# Substitutions in a minibinder against a trypanosomatid sulfurtransferase

The target is a sulfurtransferase from Trypanosomatidae, or possibly one domain of it.

Target sequence: MQHLTYAAMKALVTKKLSGDLHMCILDVRSTDEVAGGAIPASVNVPLDQLETALQLTADEFRKKYSAPKPEVSDHVVTYCLRGMRAERAAAALHSSGYRNVDVYPGSWAEWSEQEKCAA

The site centres on a helical stretch of the target carrying M84, R85, E87, R88, A90, A91, A92, H94 and S95, with loop residues M1, H3, R82 and G83 nearby. The 78-residue minibinder faces it with its second and third helices.

Starting binder: SIDEEIERLFREIAELIEYIRKKSKDPEVRDELQDYTEFAEFLRKLLDASEANRPWVLFFLKVALAYARELRARVDAQ

This is the structural model for those sequences.
């Protein structure tokens, strides 16, 4: 498990948007928080729904979250607002057999600030 | 032992959360502390569920402490 920098996260997002990378960016904030913006190419699964969401079939997950369910071998990166919920999500994913989980601890707070400066 | 270190880290996190709670009334700090409390509770559940979870419960306790110590430093600087 690695804790990603903004630069590493930006590189992953860029590659995913270009179609060059298969991975899941998991936003575990509430739906109300995501209404104010989210990292591009992310999937919102609120933390309190995560355990149930991982028990869904691939079809059920896609219907509910409008994105493919990550397989346990897939690279998953978790983020939230300030990092702690993302750490809990990473622990829950690891407990569910996901073998390639990283965390973006800077999360939305850092991303939104850095992206303002990049504009 | 690993069990003794785990219990020491749980105690240290709880003490640090309580220190920060007493020092700051900022609603954003209090929201952040709630996340830390919930993570510690989750880690306790994982520990109780299986002894196989001990190494990575230990890993995440150290991660949680790093977050809490950084928050303490921010609060102390105010």
């Amino acid at each position: 498990m690695q804790h990603l920098t903004y630069a590493a996260m930006k590189a992953l997002v860029t590659k995913k948007l270009s179609g060059d990378l298969h991975m899941c960016i998991l936003d575990v904030r509430s739906t109300d928080e995501v209404a104010g913006g989210a990292i591009p190419a992310s999937v919102n699964v609120p933390l309190d729904q995560l355990e149930t969401a991982l028990q869904l079939t691939a079809d059920e997950f896609r219907k509910k979250y409008s994105a493919p369910k990550p397989e346990v071998s897939d690279h998953v990166v978790t983020y939230c607002l300030r990092g702690m919920r993302a750490e809990r999500a990473a622990a829950a994913l690891h407990s569910s057999g996901y073998r390639n989980v990283d965390v973006y601890p800077g999360s939305w707070a850092e991303w939104s600030e850095q992206e303002k400066c990049a504009a | 032992s690993i069990d003794e270190e785990i219990e020491r880290l749980f105690r240290e996190i709880a003490e640090l959360i309580e220190y920060i709670r007493k020092k700051s009334k900022d609603p954003e700090v209090r929201d952040e502390l709630q996340d830390y409390t919930e993570f510690a509770e989750f880690l306790r559940k994982l520990l109780d569920a299986s002894e196989a979870n001990r190494p990575w419960v230990l890993f995440f306790l150290k991660v949680a402490l790093a977050y809490a110590r950084e928050l303490r430093a921010r609060v102390d600087a105010q």

All structures and binding effects described here come from computational prediction, not from laboratory measurement. Each variant carries one substitution in the binder and is compared with the parent sequence, meaning the best design up to that point.

## E32H

How does the E32H variant fare against the target compared with the parent sequence?

Result: It is predicted to fare worse. Binder E32, on helix 2, forms a salt bridge with target R82. Histidine still touches R82 and hydrogen-bonds to it, but the charge pairing goes, as does the bridge between binder D35 and target R85. An acid probably suits this basic patch better, and E32 stays.

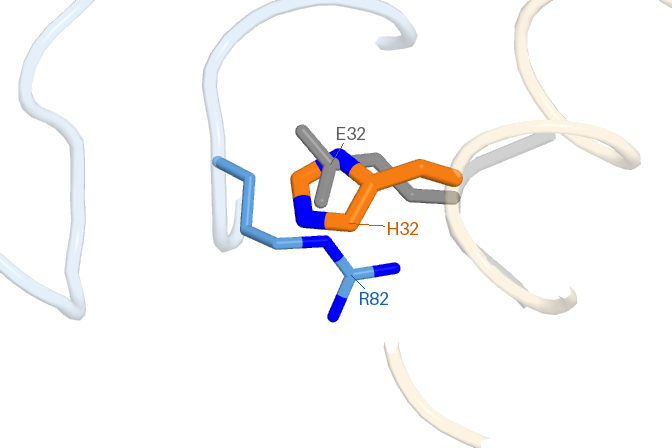
E32H beside target R82, with the old side chain in gray, the new one in orange and the target in blue. Only one of the repeated predictions is pictured each time, with dashes for its possible hydrogen bonds; the text goes by what most predictions agree on, which may be fewer bonds.

## F60R

Is F60R harmful or helpful?

Result: Very harmful, according to the prediction. Binder F60, on helix 3, rests against target M1, A90 and A91. The arginine variant cannot be placed reliably, so its contacts are unknown, but a charge is probably unwelcome on such a nonpolar patch. F60 stays.

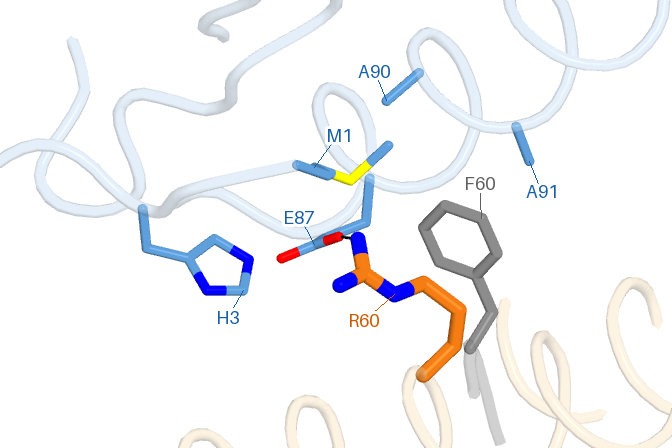
F60R with target M1, H3, E87, A90 and A91.

## W56R

Does the W56R variant gain or lose affinity relative to the parent sequence?

Result: It loses a great deal of predicted affinity. Binder W56, on helix 3, lies against target H94, whereas arginine only grazes H94 and S95. A flexible, charged side chain seems a poor replacement for that nonpolar surface, and the parent sequence is unchanged.

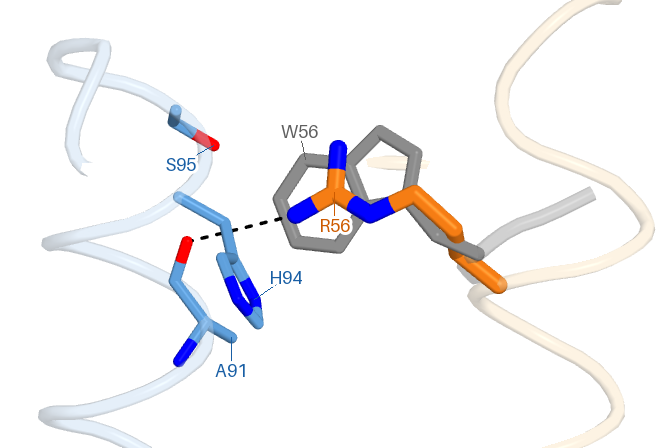
W56R with target A91, H94 and S95.

## F42L

Is F42L worth making in the binder?

Result: Probably not; binding is predicted to fall sharply. Binder F42, on helix 2, covers target R88, A91 and A92, while leucine scarcely reaches R88 and A91. Binder D35 gains a salt bridge with target R88, but this does not compensate. The small alanines may leave room that takes a large ring to fill, and F42 stays.

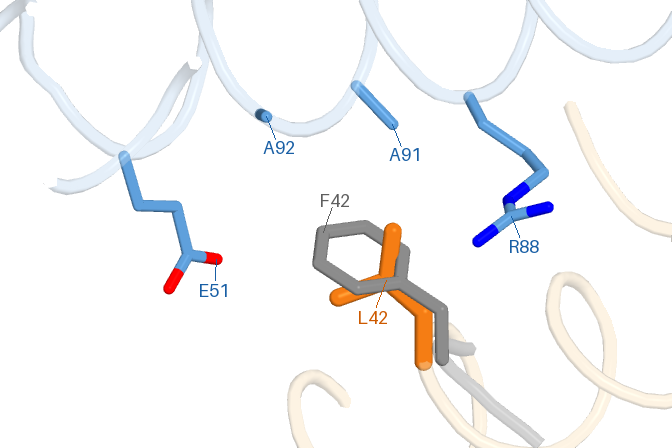
F42L with target E51, R88, A91 and A92.

## Y67N

How does the Y67N variant compare with the parent sequence?

Result: It fares far worse in the prediction. Binder Y67, on helix 3, lies across target G83, M84 and E87 and hydrogen-bonds to E87. Asparagine keeps only the M84 contact, and binder F59 also parts from target M1. Although polar, asparagine is probably too short to do the work of tyrosine. It is not adopted.

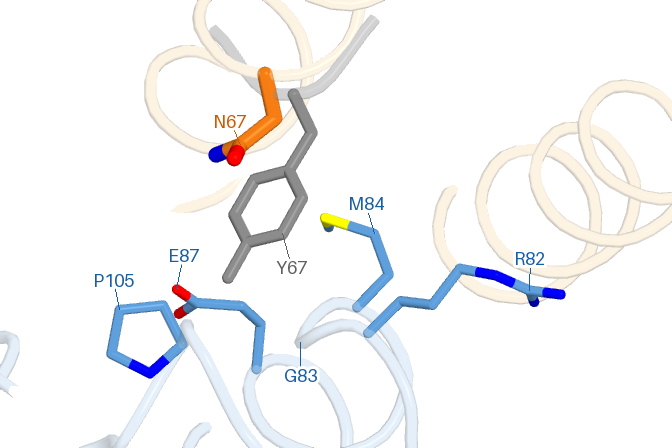
Y67N with target R82, G83, M84, E87 and P105.

## V63S

Does V63S help or harm binding?

Result: It is predicted to do considerable harm. Binder V63, on helix 3, sits against target E87, while serine only brushes target H3 and E87. Packing also loosens along helix 2, between binder E32, D35 and F42 and target R82, M84 and R88, respectively. The nonpolar bulk of valine may help seat both helices, and V63 stays.

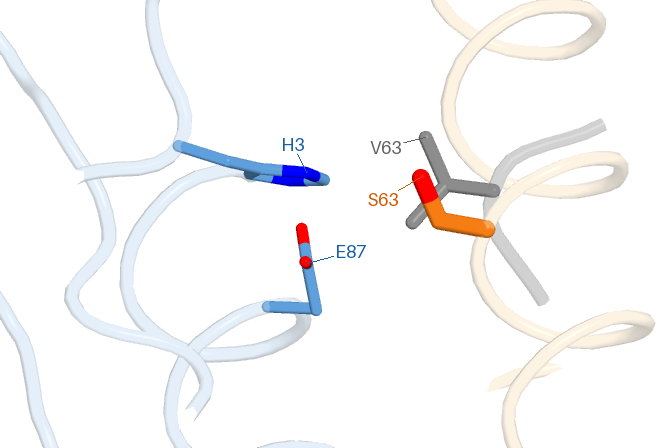
V63S with target H3 and E87.

## F39H

Is affinity gained or lost with F39H?

Result: Much of the predicted affinity is lost. Binder F39, on helix 2, nestles among target M84, E87 and R88. Histidine keeps M84 and R88 but loses E87. Its smaller, more polar ring probably matches the methionine and the carbon stems of the charged residues less well. The substitution is dropped.

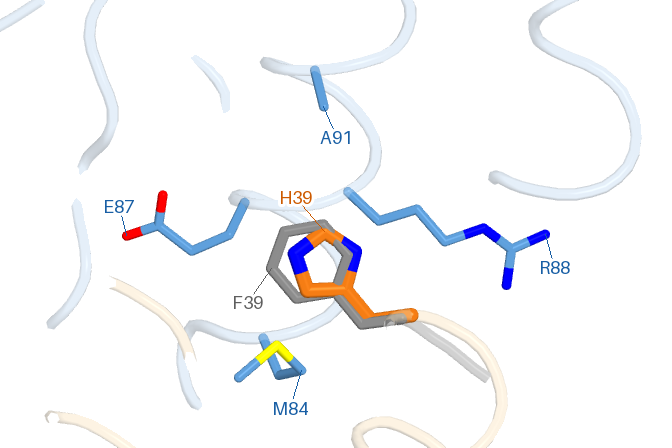
F39H with target M84, E87, R88 and A91.

## Y67F

Would Y67F be a worthwhile substitution?

Result: Probably not; a large drop in binding is predicted. Phenylalanine preserves the ring contacts with target G83, M84 and E87, but lacks the hydroxyl that hydrogen-bonds to E87. Together with Y67N, which also loses that bond, this suggests that a well-placed hydroxyl matters here. Y67 stays.

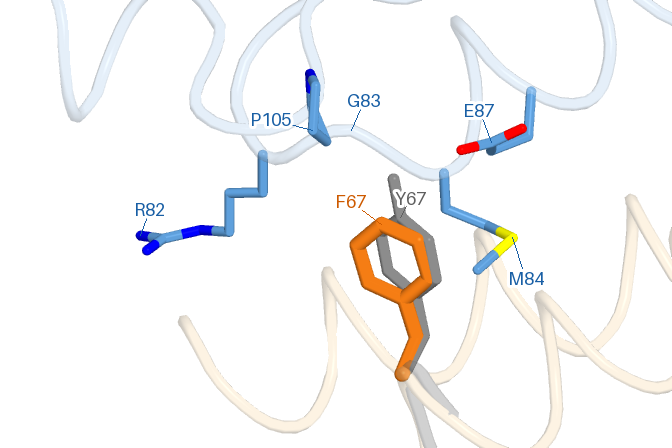
Y67F with target R82, G83, M84, E87 and P105.

## W56L

How does the W56L variant fare beside the parent sequence?

Result: It is predicted to fare better. Where tryptophan meets target H94, leucine fits against both H94 and S95, and binder F60 now reaches H94 too. A more compact nonpolar side chain may let this part of helix 3 settle more snugly. The W56L variant becomes the parent sequence.

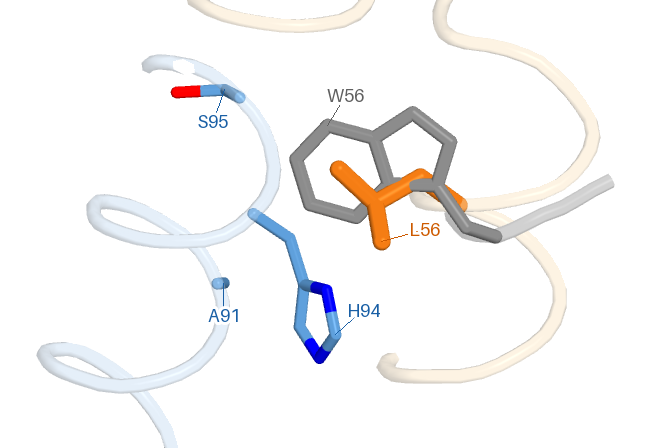
W56L with target A91, H94 and S95.

## F60G

Is F60G helpful or harmful?

Result: Harmful, as modelled. In the parent sequence, binder F60 spans target M1, E87, A90, A91 and H94. Glycine makes no lasting contact, and a new one between binder L56 and target A91 does not make up the loss. As with F60R, the likely lesson is that this patch favors a large nonpolar cover. F60 stays.

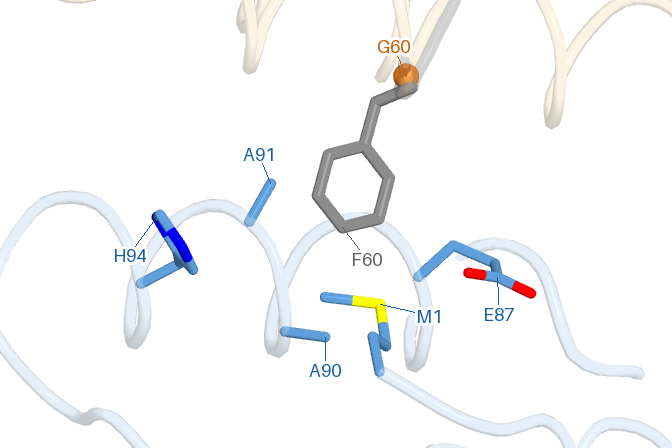
F60G with target M1, E87, A90, A91 and H94.

## F39E

Does the F39E variant gain or lose affinity for the target?

Result: It is predicted to lose affinity by a wide margin. Phenylalanine contacts target M84, E87 and R88, but no dependable arrangement emerges for the glutamate variant. Burying an acid beside E87 is plausibly costly, even with R88 nearby. The parent sequence is unchanged.

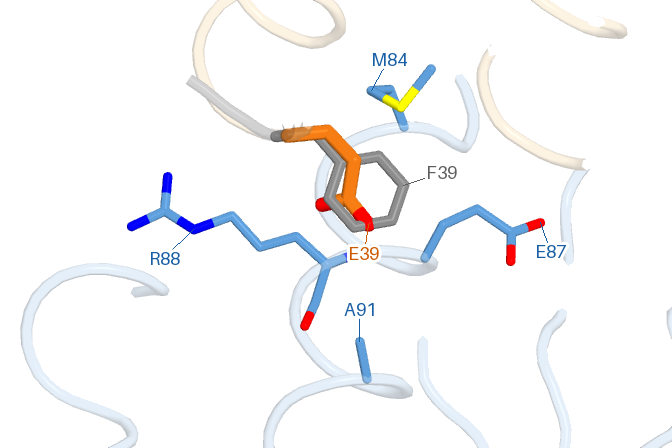
F39E, laid onto the earlier design's pose, with target M84, E87, R88 and A91.

## E38D

Is E38D worth making?

Result: Not for binding; little change is expected. Binder E38, on helix 2, forms a salt bridge with target R88, which the shorter aspartate hardly reaches. The bridge seems to contribute little, and the parent sequence keeps E38.

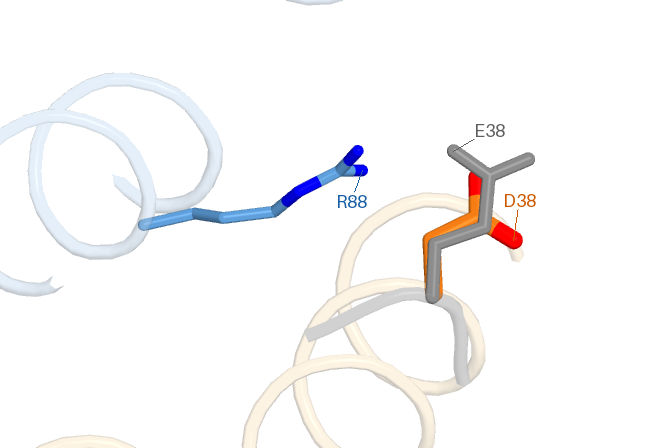
E38D with target R88.

## E38G

How does the E38G variant fare against the target?

Result: It is predicted to fare about as well as the parent sequence. Glycine removes the acid altogether, leaving only a glancing contact with target R88. This supports the view that the bridge is dispensable, perhaps because water competes for both charges. With no gain, E38 stays.

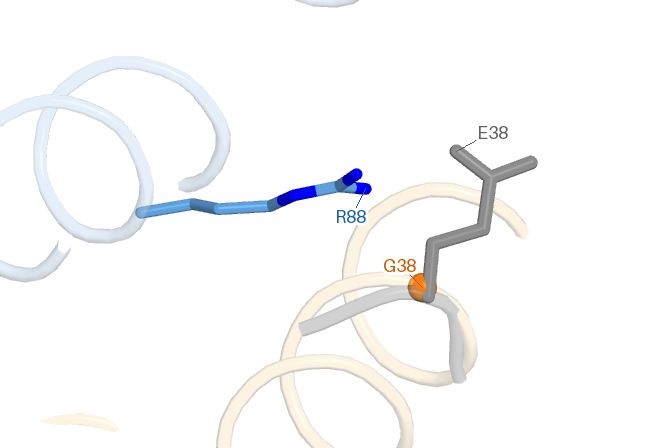
E38G with target R88.

## F39H in the W56L background

Is F39H harmful or helpful with binder L56 in place?

Result: Very harmful again, by the prediction. Histidine still meets target M84 and R88 while losing E87. This time the salt bridge from binder E28 to target R82 also goes, along with the hydrogen bond from binder Y67 to the backbone of target G83. The polar ring appears ill-suited in either background and is not adopted.

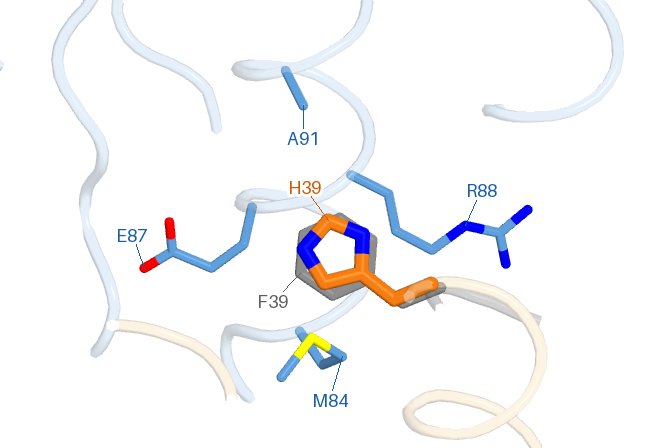
F39H with target M84, E87, R88 and A91.

## L56S

Does L56S raise or lower affinity?

Result: It lowers the predicted affinity. Leucine lies against target H94 and S95, whereas serine only skims H94. Both serine and arginine make poor contact at this position, which suggests a need for nonpolar packing. L56 stays.

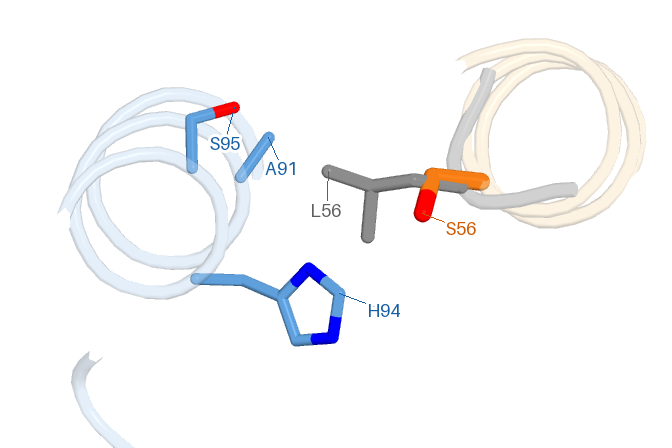
L56S with target A91, H94 and S95.

## E51P

Would E51P be worthwhile in the binder?

Result: Not for binding; no real change is expected. Binder E51, on helix 3, has no persistent contact with the target, and neither does proline. Proline often disrupts helices, but seems tolerated here. The parent sequence keeps E51.

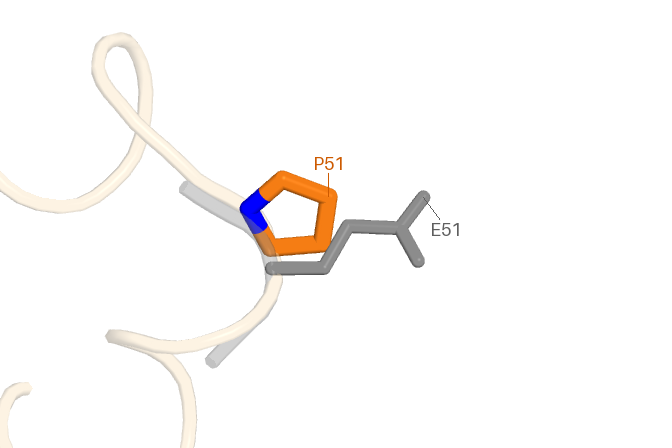
Binder substitution E51P, with no target residue close enough to be drawn.

## F39M

How does the F39M variant fare compared with the parent sequence?

Result: It is predicted to fare better. Methionine keeps the contacts that phenylalanine makes with target M84, E87 and R88, and binder A64 now touches target M84. Unlike histidine and glutamate it is nonpolar, and its flexibility may allow a closer fit than a rigid ring. F39M is carried forward.

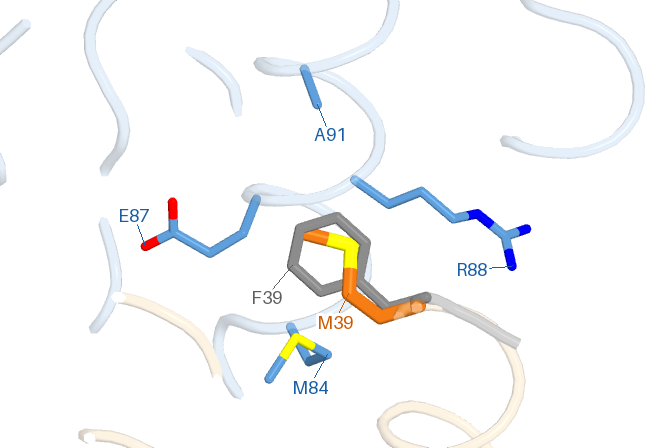
F39M with target M84, E87, R88 and A91.

## F39M/W56L

The best design of the series is F39M/W56L, which is predicted to bind far better than the starting binder, with a confidently modelled interface.

Final binder: SIDEEIERLFREIAELIEYIRKKSKDPEVRDELQDYTEMAEFLRKLLDASEANRPLVLFFLKVALAYARELRARVDAQ

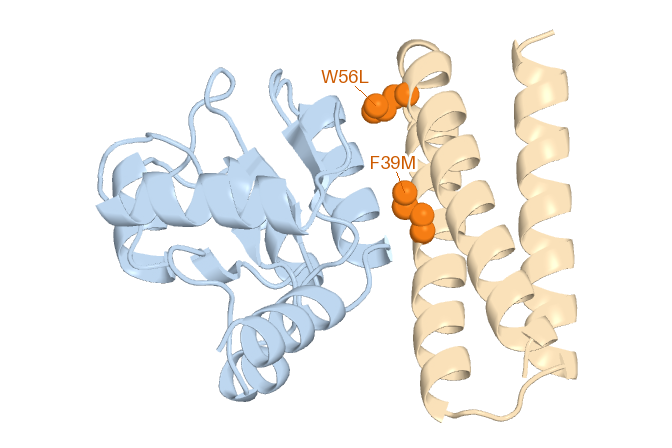
The whole final complex, with the target in pale blue, the binder in pale orange and the side chains changed by F39M/W56L as orange spheres.

## What this target wants from a binder

The predictions favor close nonpolar packing along the target helix from M84 to S95. On the binder, that means phenylalanines at 42 and 60 over the target's alanines, valine at 63 against target E87, methionine at 39 among target M84, E87 and R88, and leucine at 56 beside target H94 and S95. Fit appears to matter more than size, since methionine and leucine outperform larger aromatics at 39 and 56, while leucine falls well short at 42.

Among polar contacts, the predictions favor tyrosine at binder position 67, with its hydroxyl bonded to target E87, and glutamate at 32 near target R82. Binder D35 pairs with target R85, though no variant tests it directly. Binder positions 38 and 51 tolerate the substitutions tried.

The changes to avoid, as modelled, are charged or polar side chains at binder positions 39, 56, 60 and 63, loss of the rings at 42 and 60, and loss of the hydroxyl at 67.